Client: The target is HERV-H LTR-associating protein 2 from Percomorphaceae, possibly a single domain of it.

Target sequence: MESCILPCYFQTGGVVVLHWHAVQGNIPVHIFYNNQDQLKDQSERFRNRTSLFKDQIPKGNASLLLKGVKLQDEGRYKCYISNKTWEESFINLKVDAPVRKVDMQQLEDRITCSSQGVYPEPTLTWTTEPPSNETLQNRTSVQRPEQQLYSISSSLDPDPGLDYSCTVSTARSNRTATWFRPSRCF

Starting binder: MDETEILLRILYTLQTAAHRNLILATESSSQEAWSAFYEFSDAAQRVKDALRARKRRKEAARQ

Consultant: All structures and outcomes here come from computed predictions, not measurements.

Client: Round one is F37M. The binder's F37, on helix 2, packs against target H19 and Y80. Would this make a poorer binder?

Consultant: Yes, a poorer one is predicted, with no reliable placement on the target. Flexible methionine may be a poor substitute for a flat ring here.

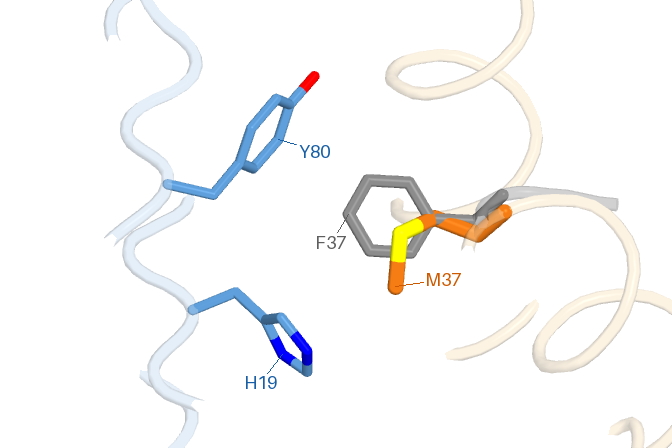
F37M beside target H19 and Y80, with the old side chain gray, the new one orange and target residues blue. Each close-up shows one of several predicted models, with close polar atoms joined by dashes; the description keeps to bonds found in a majority of the models.

Client: Binder Q45, on helix 2, only grazes target E88 and F90. Does Q45H weaken or strengthen binding?

Consultant: It strengthens predicted binding and joins the incumbent, the best design so far. Histidine hydrogen-bonds to E88 and packs against both residues, so its polar ring seems to suit this pairing of acid and aromatic.

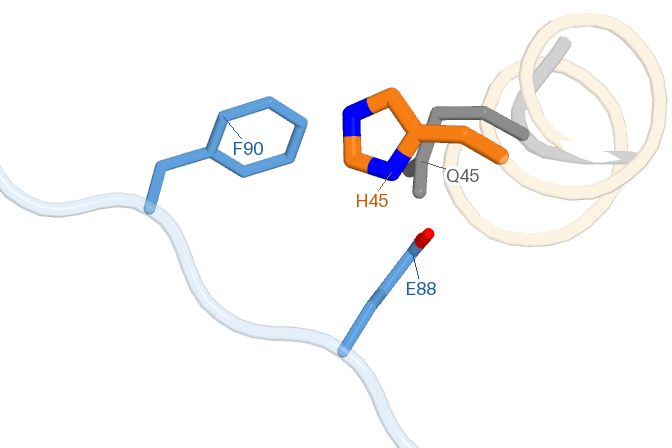
Q45H beside target E88 and F90.

Client: Characterise H45K, which replaces that histidine contacting target E88 and F90.

Consultant: Unfavourable: modelled binding suffers, so H45 stays. Lysine touches F90 but loses E88. Opposite charge alone apparently cannot replace the ring's fit.

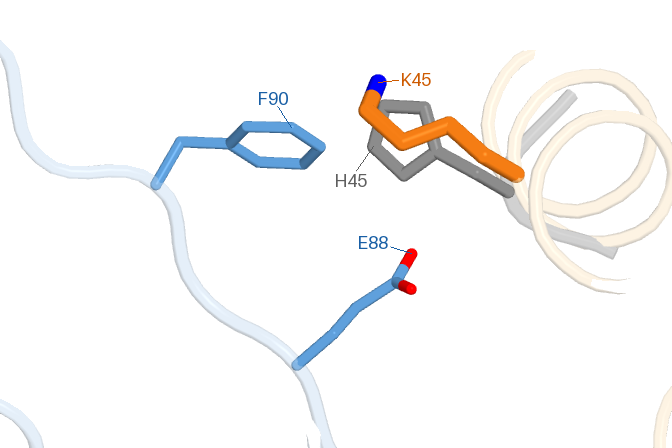
H45K beside target E88 and F90.

Client: Binder Y38, on helix 2, hydrogen-bonds to target H19 and packs against H19, H21 and N26. How would affinity compare with Y38W?

Consultant: Predicted affinity is far lower, and no dependable pose emerges. Tryptophan is bulkier and lacks tyrosine's hydroxyl; either could matter.

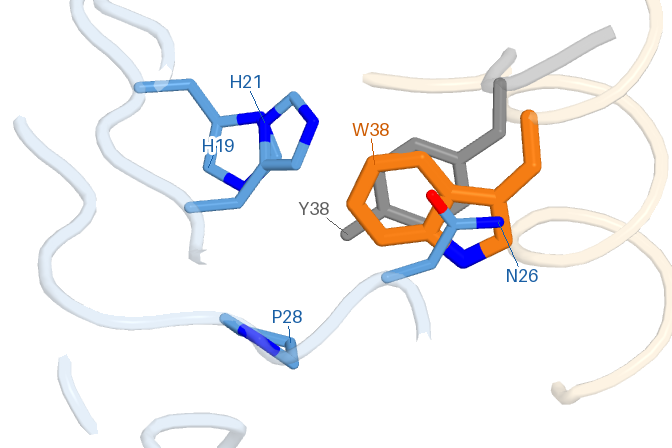
Y38W beside target H19, H21, N26 and P28.

Client: Binder T26, on helix 1, rests against target Y33 and Q38, with a backbone hydrogen bond to K40. Is T26I bad news?

Consultant: No, good news in the prediction, and it is carried forward. Isoleucine keeps those contacts and adds target V17 and I31, probably filling a hydrophobic patch that threonine left open.

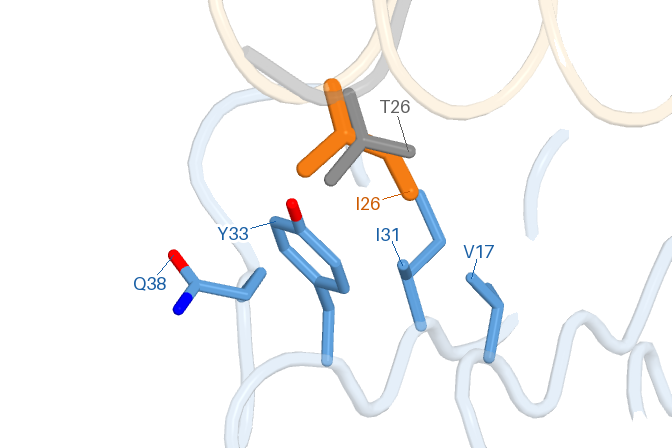
T26I beside target V17, I31, Y33 and Q38.

Client: Suppose F37T replaced the ring lying against target H19 and Y80. Would the binder be poorer?

Consultant: Yes, it is predicted to be. Threonine makes no lasting target contact, presumably because it is too short.

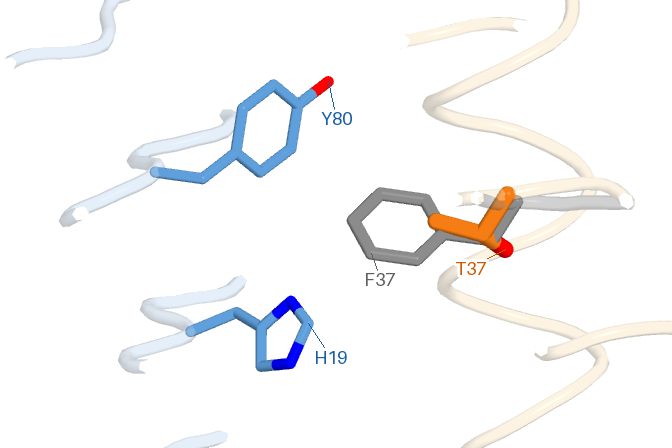
F37T beside target H19 and Y80.

Client: Binder L22, on helix 1, packs against target V17, H19 and Y80. Does L22S weaken or strengthen binding?

Consultant: Neither; computed binding is about steady, and the incumbent stays. Serine only brushes V17, and binder I23 loses that residue. New helix 2 contacts may compensate: binder S41 meets target Y80, and binder D42 forms a salt bridge with target K78.

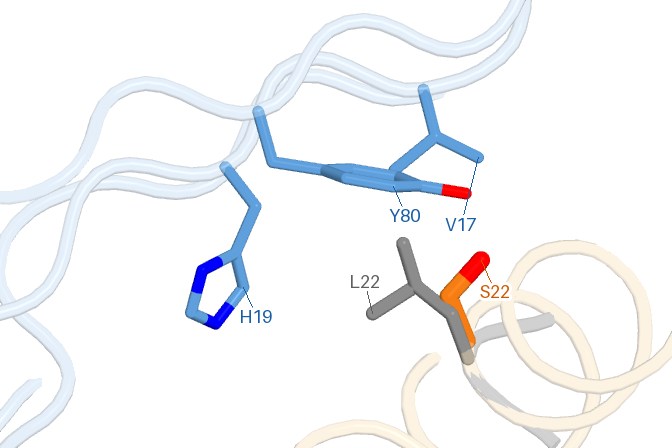
L22S beside target V17, H19 and Y80.

Client: What is the effect of F37L, again at the ring contacting target H19 and Y80?

Consultant: Strongly unfavourable: predicted binding suffers badly. Leucine scarcely reaches H19, binder I26 loses target V17, and binder S41 loses its hydrogen bond to target K78. Hydrophobicity alone seems insufficient.

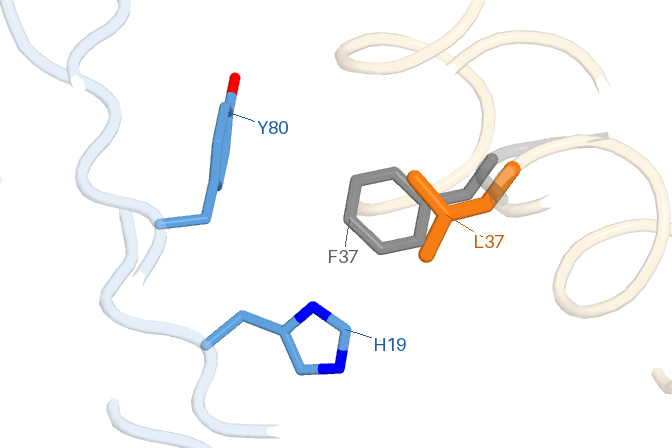
F37L beside target H19 and Y80.

Client: Binder I26 covers target V17, I31, Y33 and Q38. Imagine the incumbent with only I26A. How would affinity compare?

Consultant: It is expected to be lower. Alanine retains just Y33 and the backbone bond to target K40, while binder E27 trades its hydrogen bond with Y33 for a backbone one with K40. The lost packing probably outweighs any new bonds.

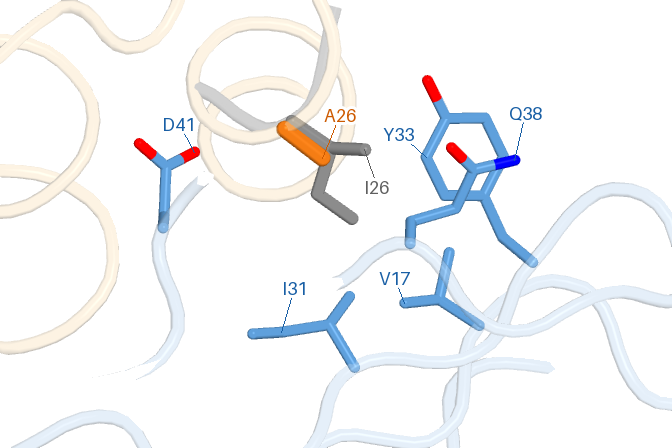
I26A beside target V17, I31, Y33, Q38 and D41.

Client: Is L22T bad news, given leucine's contacts with target V17, H19 and Y80?

Consultant: Yes, modelled binding falls. Threonine keeps only V17. Serine also shed packing yet held level, so lost bulk is not the whole explanation; threonine may simply lack the compensating contacts.

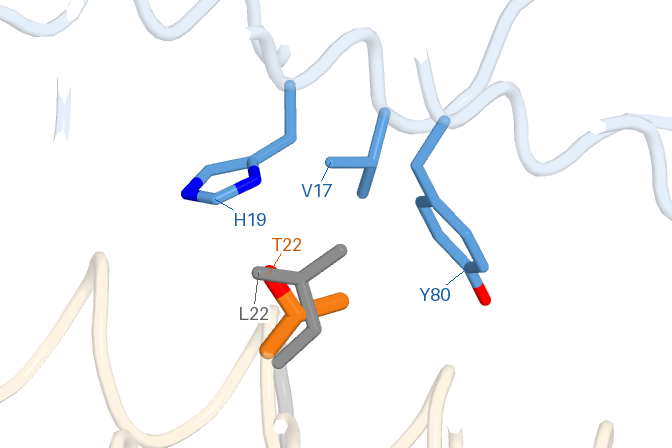
L22T beside target V17, H19 and Y80.

Client: The binder's own H19, on helix 1, touches target V16 and W86 and hydrogen-bonds to S82. Would H19D make a poorer binder?

Consultant: No, a better one is predicted, and it becomes the incumbent. Aspartate keeps S82 and W86 but loses V16. Binder K48 gains a hydrogen bond to W86's backbone, while binder I23 and S41 lose target V17 and K78, respectively. A smaller hydrogen-bond acceptor may fit better, though these mixed changes leave the cause unclear.

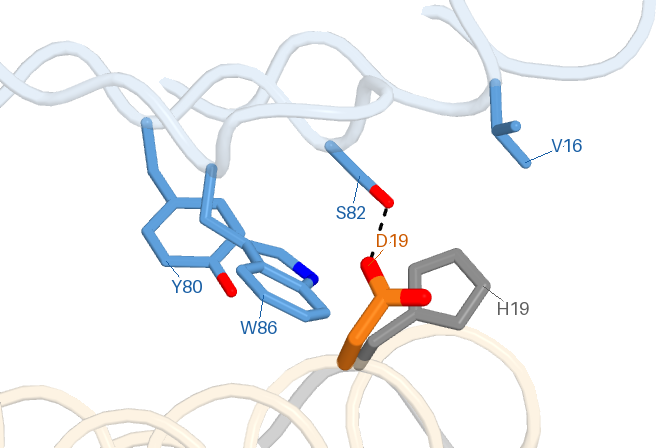
Binder H19D beside target V16, Y80, S82 and W86.

Client: Does F37H, in place of the phenyl ring against target H19 and Y80, weaken or strengthen binding?

Consultant: It greatly weakens predicted binding. Histidine packs against Y80 and hydrogen-bonds to target H19, but amid other shifts, binder I26 and K48 lose their backbone bonds to target K40 and W86. The site seems to prefer a ring that is also nonpolar.

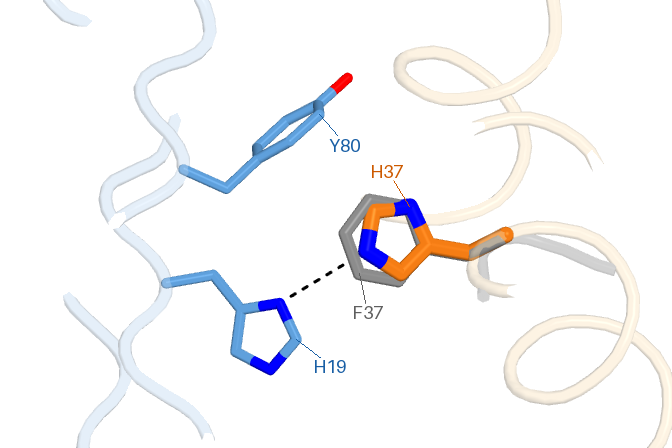
F37H beside target H19 and Y80.

Client: Characterise I26K, where isoleucine sits against target V17, I31, Y33 and Q38.

Consultant: Very unfavourable: computed binding drops sharply, with no trustworthy pose. Burying a charge in this largely hydrophobic patch is probably costly.

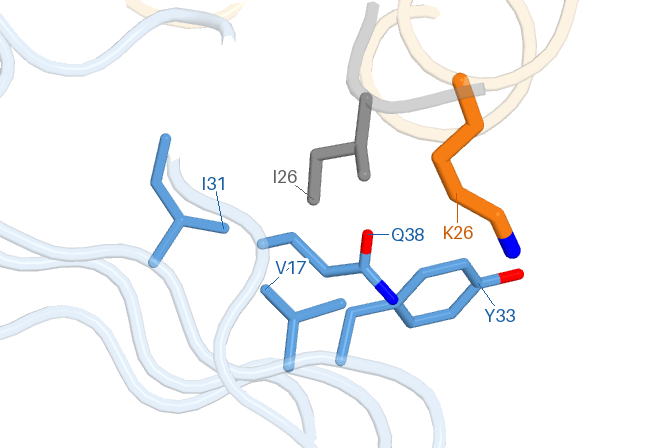
I26K laid onto the earlier design's pose, beside target V17, I31, Y33 and Q38.

Client: Binder A18, on helix 1, hardly reaches target Y80. How would affinity compare with A18I?

Consultant: Predicted affinity is lower, so alanine stays. Isoleucine packs against Y80, and binder D19 gains a hydrogen bond there, but binder D19 and K48 both lose target W86. The added bulk may displace its neighbours.

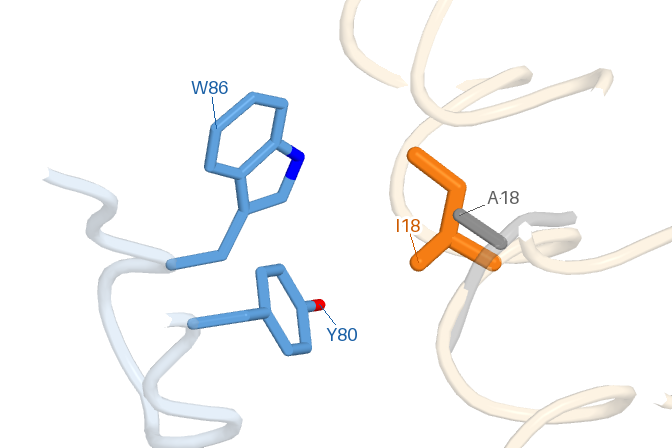
A18I beside target Y80 and W86.

Client: Binder Q15, on helix 1, leans on target W86. Is Q15N bad news?

Consultant: No, the prediction is good news, and the edit is kept. Asparagine still packs against W86, while binder D19 exchanges its packing there for hydrogen bonds to target W86 and Y80. The shorter amide perhaps lets the aspartate settle among these donors.

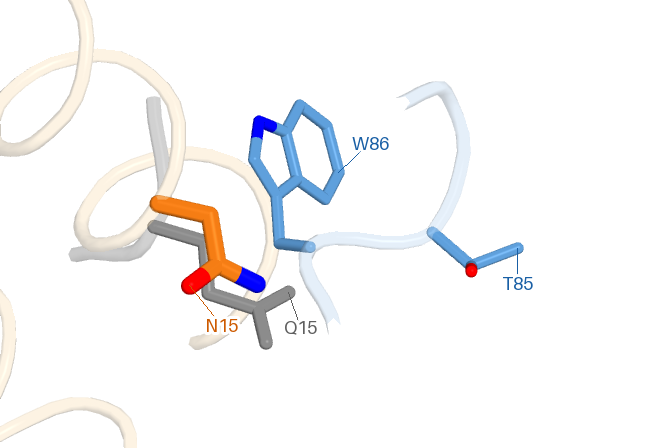
Q15N beside target T85 and W86.

Client: Which design comes out best overall?

Consultant: The one carrying Q15N+H19D+T26I+Q45H. It is predicted to bind far better than the starting design, with a confidently modelled interface.

Final sequence: MDETEILLRILYTLNTAADRNLILAIESSSQEAWSAFYEFSDAAHRVKDALRARKRRKEAARQ

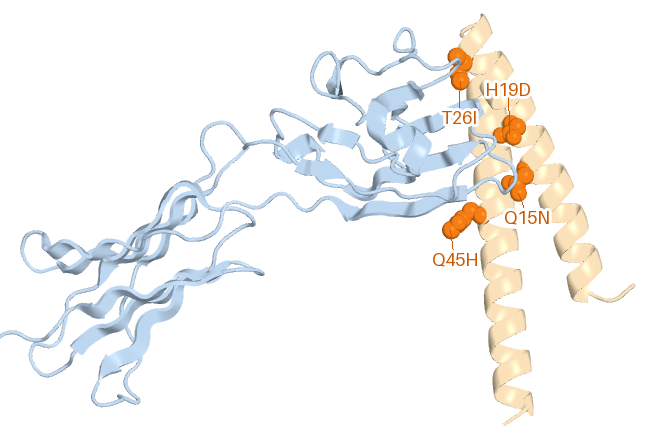
The final complex, with the target pale blue, the binder pale orange and side chains that differ from the start as orange spheres.

Client: What does this target want from a binder?

Consultant: On binder helix 1, the predictions favour hydrophobic isoleucine at 26, against target V17, I31 and Y33. They also favour compact polar residues: asparagine at 15 beside target W86, and aspartate at 19 bonding to target Y80, S82 and W86. Leucine at 22 packs well, though serine is tolerated.

On helix 2, they favour phenylalanine at 37 against target H19 and Y80, tyrosine at 38 bonding to target H19, and histidine at 45 against target E88 and F90. Binder Y12, I23, E27, S29, W34 and K48 also make contacts, but their preferences are untested.

The predictions argue against extra bulk at 18, threonine at 22, alanine or lysine at 26, tryptophan at 38 and lysine at 45. They also disfavour every replacement tried for F37, whether aliphatic or polar.